Side-chain replacements in a minibinder against a DUF4258 protein

The target, a DUF4258 domain-containing protein from the Patescibacteria group: MKVVFTKHATKKFTDLKLLGVFLSRKKIFSIIDKPLRTDKSSDYPNVIACGELDQTHVILVVYKIEDDIITIITFFPGRKRRYLK

The starting design, a 93-residue helical minibinder: NEEDDAPISQEELLDFAFDVMYALDVHGLFALSDLLNEAYVKHPGDPDFVRVLRRMHRVVDEAYRRTGNPEVLSEEDIEAIETLAITFVIENQ

The predicted pose of the binder on its target:
Amino acid sequence: MKVVFTKHATKKFTDLKLLGVFLSRKKIFSIIDKPLRTDKSSDYPNVIACGELDQTHVILVVYKIEDDIITIITFFPGRKRRYLK
Amino acid sequence: NEEDDAPISQEELLDFAFDVMYALDVHGLFALSDLLNEAYVKHPGDPDFVRVLRRMHRVVDEAYRRTGNPEVLSEEDIEAIETLAITFVIENQ
């Protein structure tokens, strides 16, 4: 299954790096593959996968699947307390 | 509450930028507007932060006037607001 990133998602690597958050494509893939939590309703038909960033924060990954292609639309950090329960 | 009147801390500012990204990418204009109003109420004594919040509100207001739809932001509007948040975090590190 092929994974592609939107222009916005690609720019997000750079934007988050400016904020001190360093992410790789492999990390994004691992979150989609084994998320801590998945929300399939809030941004339907997009899926929001949640993965660990550090002790206090998670990464939320917004993606969709069409024709065996996973498109990463965006991603951003968030407080664990807010998104893990 | 004295904590509510304090200038925004760097940790708070960073988390604010993350909340802006979530509002823009998932929820839309009304959620963003609520976030901005809450931030202003919490830090009214931080003039640089208040100035950035007002700039973000102007972008939100212009976007709403153009579309009339509170759930739609153009890619350009999203990037403009995120850039304001990111730039302010960088300038206050």

The target site comprised a strand surface bearing Ile48, Leu60 and Phe76, a helix bearing Lys12 and Leu19, and a basic edge formed by Arg79 and Arg82. The binder initially met it with helices 1 and 4. All structures and binding effects described here were computed, and however believable, none was measured. Replacements always refer to the binder.

Round 1 introduced p.Asp15Trp + p.Phe18Lys + p.Tyr22Phe + p.Glu82Asp. The binder's Asp15 and Glu82 had paired with target Arg79 and Lys12, respectively, while its rings lay against target Pro77 and Phe76. The variant was a much poorer predicted binder, with no reliable pose. Losing a salt bridge while putting charge on a nonpolar patch may have been responsible.

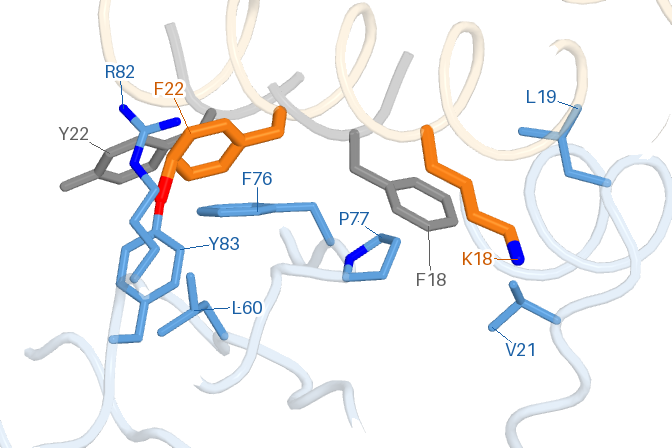
Replacements p.Phe18Lys + p.Tyr22Phe near target Val21, Phe76 and Pro77, with old side chains gray, new ones orange and target residues blue. Each close-up shows one of several predicted models, with close polar atoms joined by dashes; the description keeps to bonds found in a majority of the models.

Round 2 tested p.Glu11Ser + p.Ala17Leu + p.Asp25Ser + p.Glu82Lys. Binder Glu11 had paired with target Arg79, Ala17 had grazed target Leu19, and both other acids had engaged target Lys12. The set was computed to be strongly unfavorable. No dependable placement emerged, perhaps because acids facing a basic surface were removed together.

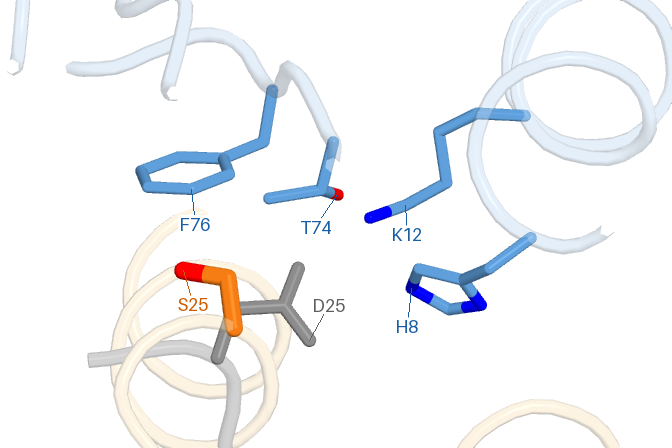
Replacement p.Asp25Ser overlaid on the earlier pose, beside target His8, Lys12 and Thr74.

In round 3, p.Leu14Ala + p.Phe18Tyr + p.Met21Glu + p.Tyr22Met altered the face of helix 1 that covered target Leu16, Leu19, Val21 and Phe76. A far poorer predicted binder resulted. Its pose was uncertain; reduced nonpolar coverage was a plausible cause.

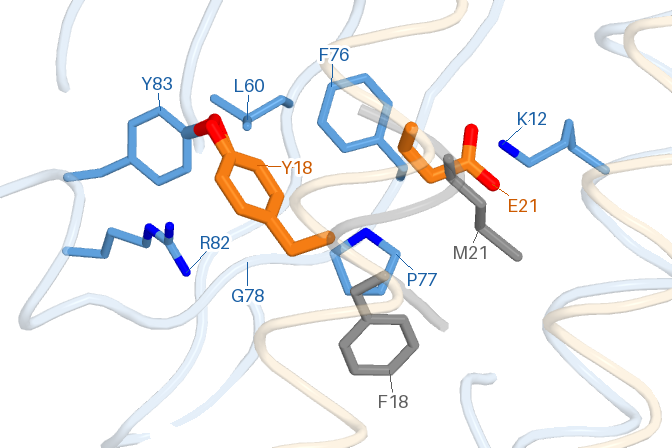
Replacements p.Phe18Tyr + p.Met21Glu near target Lys12, Phe76 and Pro77.

Round 4 made p.Tyr22Leu + p.Ile78Tyr. The tyrosine had rested on target Leu60, Phe76 and Tyr83, and the isoleucine had only brushed target His8. The pair was computed to be unfavorable. The new tyrosine hydrogen-bonded to His8, but the leucine reached only Phe76, apparently too short to span the patch.

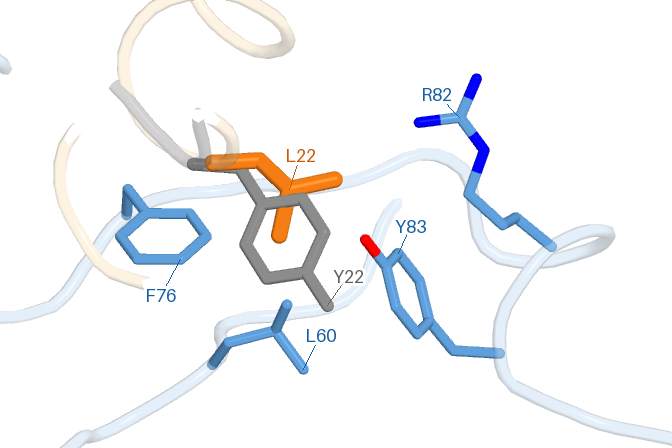
Replacement p.Tyr22Leu among target Leu60, Phe76 and Tyr83.

Round 5 combined p.Asp15Asn + p.Tyr22Met + p.Asp25Phe + p.Glu82Leu. Besides the tyrosine's packing, these positions had supplied salt bridges to target Arg79 and Lys12 and hydrogen bonds to target His8, His57 and Thr74. This was a much poorer predicted binder, lacking a trustworthy pose. Neutral side chains cannot form salt bridges, which probably mattered.

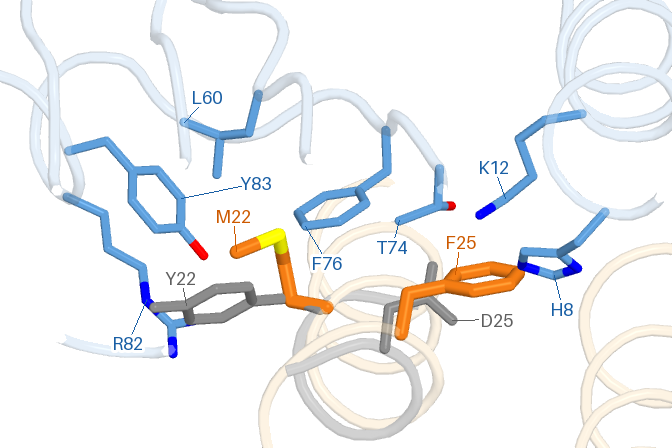
Replacements p.Tyr22Met + p.Asp25Phe overlaid on the earlier pose, near target Lys12, Thr74 and Phe76.

Round 6 brought p.Phe18Asn + p.Val26Ala + p.Glu82Thr + p.Gln93Arg. In that order, the old residues had met target Pro77, Ile48, Lys12 and, marginally, Leu18. The combination was computed to be highly unfavorable. No convincing complex formed, possibly because smaller side chains left nonpolar surface uncovered.

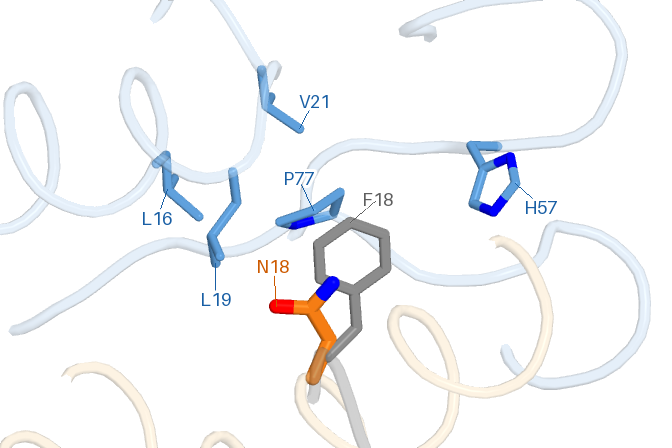
Replacement p.Phe18Asn near target Val21, His57 and Pro77.

Round 7 paired p.Met21Glu + p.Ile78Tyr. The methionine had nestled among target Lys12, Leu16 and Phe76; the isoleucine lay just within reach of target His8. The variant proved a far poorer predicted binder. Binder Glu21 gained a salt bridge to Lys12, but binder Asp25 lost its own and approached target Asp43. The added acid seemed to compete for an already occupied partner.

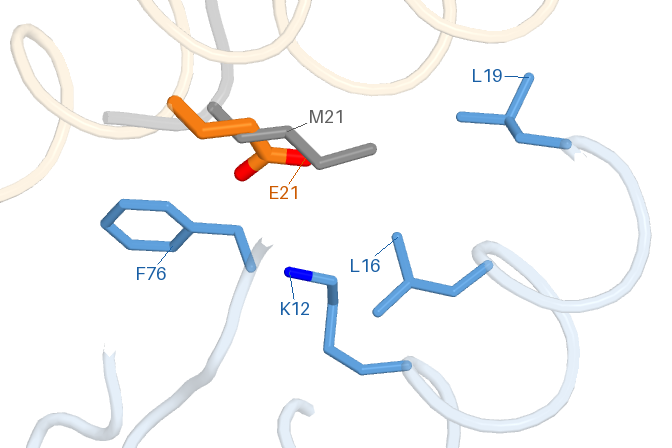
Replacement p.Met21Glu beside target Lys12, Leu16 and Phe76.

Round 8 tried p.Phe18Tyr + p.Pro44Ser + p.Glu82Arg + p.Ile86Glu. The phenylalanine had touched target Pro77, the proline nothing consistently, the glutamate target Lys12, and the isoleucine target Asp15, Leu18 and Leu19. These changes were computed to be very unfavorable, leaving the pose unresolved. Placing charges near like charges on the target may have hurt.

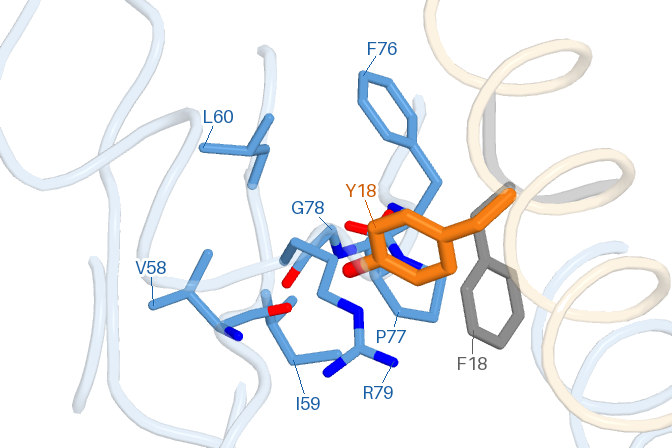
Replacement p.Phe18Tyr overlaid on the earlier pose, near target Leu60, Phe76 and Pro77.

In round 9 came p.Leu14Phe + p.Phe18Glu + p.Tyr22His + p.Glu82His, at positions facing target Leu19, Pro77, Phe76 and Lys12, respectively. The result was a much poorer predicted binder without a credible pose. Burying a carboxylate where a ring had been could have been costly.

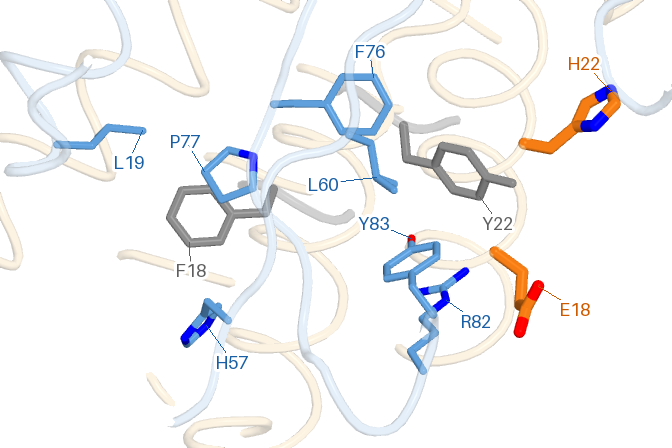
Replacements p.Phe18Glu + p.Tyr22His overlaid on the earlier pose, near target His57, Phe76 and Pro77.

Round 10 applied p.Tyr22Lys + p.Ile86Gln. The tyrosine had covered target Leu60, Phe76 and Tyr83, and the isoleucine target Asp15, Leu18 and Leu19. Together they were computed to be unfavorable. The lysine hydrogen-bonded to Tyr83 but missed Leu60, while helix 4 lost target Leu18 and its salt bridge to target Lys12, suggesting that it had loosened.

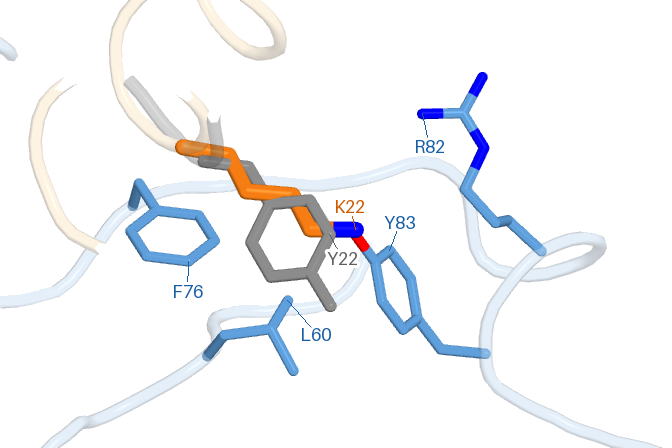
Replacement p.Tyr22Lys among target Leu60, Phe76 and Tyr83.

Round 11, still from the starting design, introduced p.Phe18Tyr + p.Tyr22Arg + p.Tyr64Glu + p.Asn69Ser. The first two positions had lain on target Val21, His57, Pro77 and the Phe76 patch; the others had no lasting contact. This was a better predicted binder and became the working design. Binder Tyr18 traded Val21 for target Leu19, while Arg22 lay on Phe76, near the like charge of target Arg82. These contacts did not explain the gain, and no single replacement could be credited.

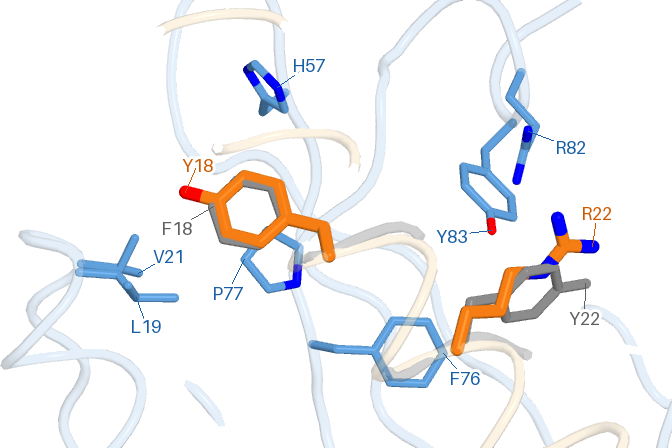
Replacements p.Phe18Tyr + p.Tyr22Arg near target Leu19, Phe76, Pro77 and Arg82.

Round 12 added p.Leu53Ile + p.Glu82Arg. The leucine had no regular target partner, whereas the glutamate had paired with target Lys12 near target Asp15. The pair was computed to be strongly unfavorable. The arginine bridged to that aspartate but approached target Lys11, and binder Leu14, Met21 and Ile90 lost packing. Reversing the charge may have unsettled the wider interface.

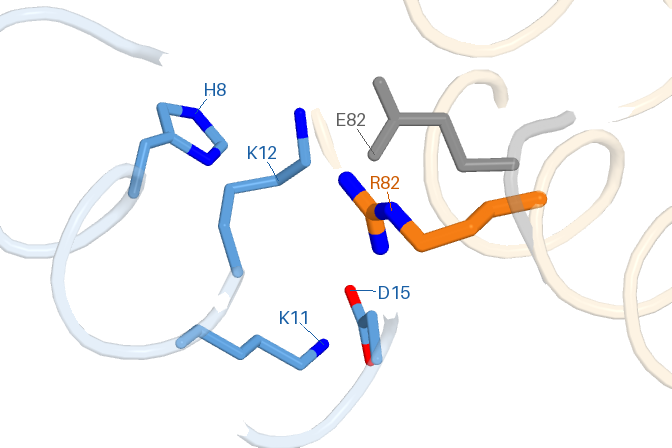
Replacement p.Glu82Arg near target Lys11, Lys12 and Asp15.

Round 13 made p.Phe16Asp + p.Arg22Phe. The old phenylalanine had no persistent contact, and the arginine sat on target Phe76 near target Arg82. The changes were computed to be favorable, and both entered the working design. The pose shifted: binder Asp16 paired with target Arg79 as binder Asp15 gave up that bridge, and Phe22 settled among target Ile48, Leu60, Val62, Phe76 and Tyr83. Fuller nonpolar packing and relief of charge repulsion probably helped, although neither replacement was tested alone.

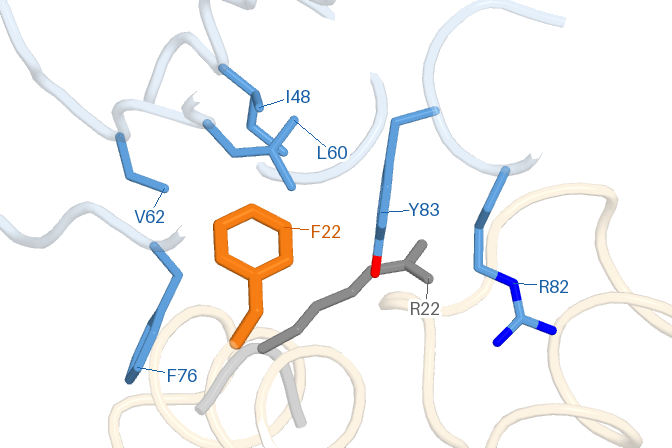
Replacement p.Arg22Phe among target Ile48, Leu60, Val62, Phe76 and Tyr83.

Round 14 tested p.Leu14Tyr + p.Asp16Thr + p.Ser33Val + p.Tyr40Trp. Binder Leu14 and Tyr40 had leaned on target Leu19, Asp16 had bridged to target Arg79, and Ser33 had skimmed target Lys12 and Phe76. The variant was a far poorer predicted binder. The tryptophan retained Leu19, but Tyr14 hardly reached it and Thr16 found no partner. The missing bridge and thinner packing were likely contributors.

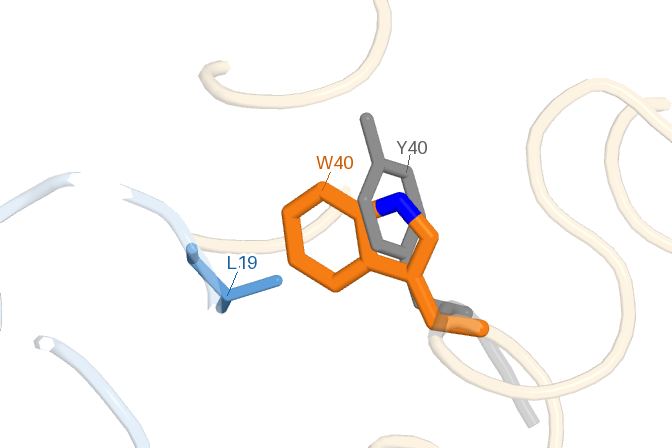
Replacement p.Tyr40Trp beside target Leu19.

Round 15 involved p.Leu53Ile + p.Val72Ala, where the leucine made no sustained target contact and the valine only grazed target Ser42. A poorer predicted binder emerged. Neither new residue engaged the target, so the contacts offered little explanation.

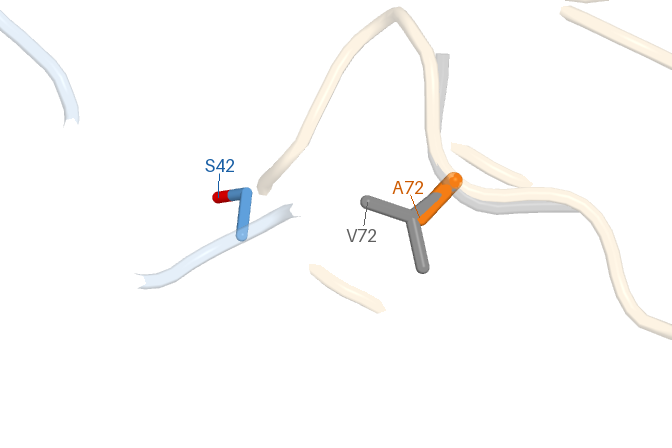
Replacement p.Val72Ala near target Ser42.

Round 16 combined p.Leu14Phe + p.Asp15Phe + p.Val26Leu + p.Glu64Gln. The leucine and valine had touched target Leu19 and Asp43, the aspartate had hydrogen-bonded to target His57, and the glutamate had, in the shifted pose, paired with target Arg82. The set was computed to be highly unfavorable. The larger side chains packed more widely, yet the His57 hydrogen bond and salt bridges to target Arg82 and Lys11 from binder positions 64 and 34 disappeared. Extra bulk apparently could not repay those losses.

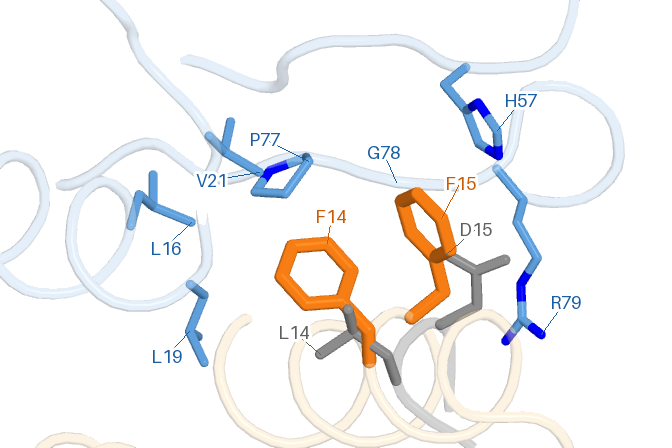
Replacements p.Leu14Phe + p.Asp15Phe near target Leu19, His57, Pro77 and Arg79.

Round 17 tried p.Asp61Trp + p.Gly68Tyr. The aspartate had paired with target Arg82, and the glycine backbone had hydrogen-bonded to target Lys85. This gave a much poorer predicted binder with no settled pose. A salt-bridging acid was gone, and the loop may have needed glycine's flexibility.

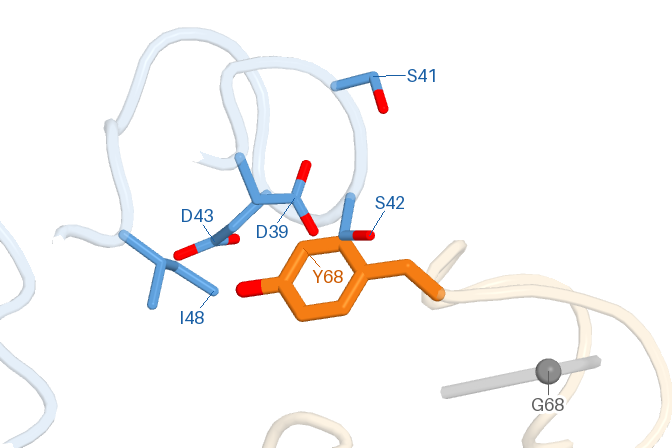
Replacement p.Gly68Tyr overlaid on the earlier pose, near target Asp39, Ser42 and Ile48.

Round 18 introduced p.Leu14Pro + p.Asp15Glu, at residues touching target Leu19 and target His57 and Arg79, respectively. The pair was computed to be very unfavorable. The glutamate preserved the aspartate's contacts, but the proline scarcely met Leu19, and binder Asp34 lost its bridge to target Lys11. Proline lacks a backbone amide hydrogen and may have distorted helix 1.

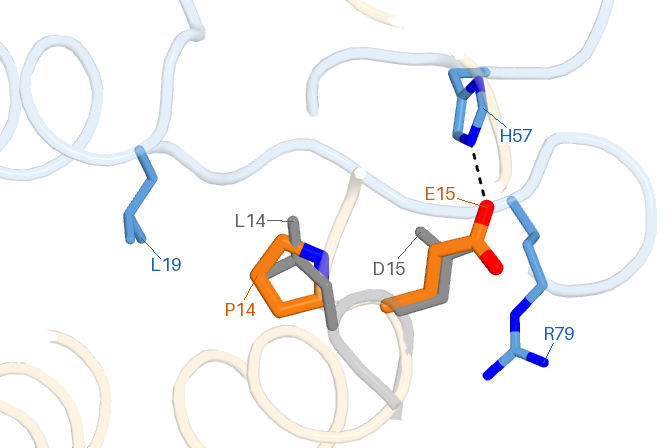
Replacements p.Leu14Pro + p.Asp15Glu near target Leu19, His57 and Arg79.

Round 19 applied p.Leu14Tyr + p.Asp19Lys + p.Phe22Met + p.Phe30Met. The aspartate had bridged target Arg79 and Arg82, while the nonpolar residues had covered target Leu19, the Phe76 patch, and His8 and Ile73. The variant was a far poorer predicted binder and could not be placed reliably. A lysine facing arginines, together with the loss of rings, probably contributed.

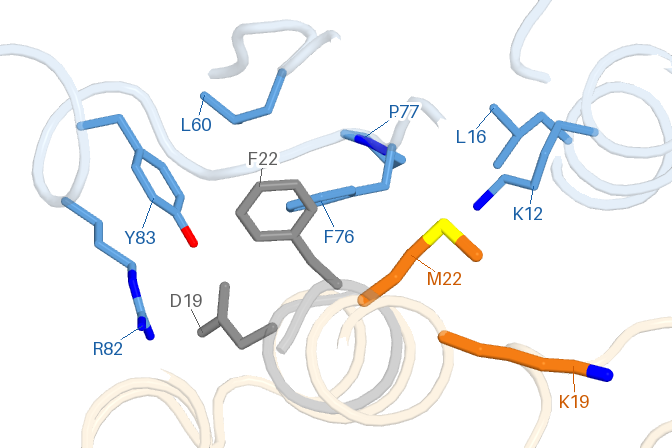
Replacements p.Asp19Lys + p.Phe22Met near target Phe76, Arg82 and Tyr83.

The best design came from round 13, carried p.Phe16Asp + p.Phe18Tyr + p.Tyr22Phe + p.Tyr64Glu + p.Asn69Ser relative to the start, and was a far better predicted binder, with a confidently modelled interface: NEEDDAPISQEELLDDAYDVMFALDVHGLFALSDLLNEAYVKHPGDPDFVRVLRRMHRVVDEAERRTGSPEVLSEEDIEAIETLAITFVIENQ

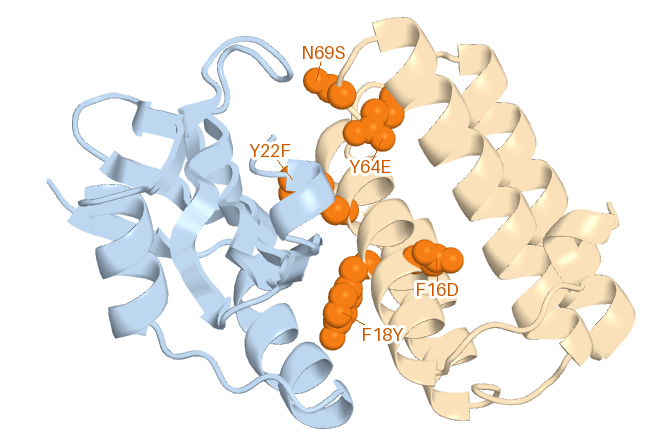
The final complex, with the target pale blue, the binder pale orange and side chains differing from the start as orange spheres.

The predictions favored a nonpolar center bordered by acids. On the binder, Phe22 filled the patch around target Phe76, supported by Tyr18 and Met21, while Leu14 and Tyr40 covered target Leu19 and Phe30 met target Ile73. Acids at binder positions 16, 19, 61 and 64 answered the target's Arg79 and Arg82, those at 25 and 34 its Lys12 and Lys11, and the one at 15 its His57. Context mattered, since binder Tyr18 and Phe22 also appeared in strongly unfavorable combinations. The predictions generally disfavored removing or reversing these acids, adding a competing acid at binder position 21, putting proline in helix 1, and trading polar partnerships for bulk.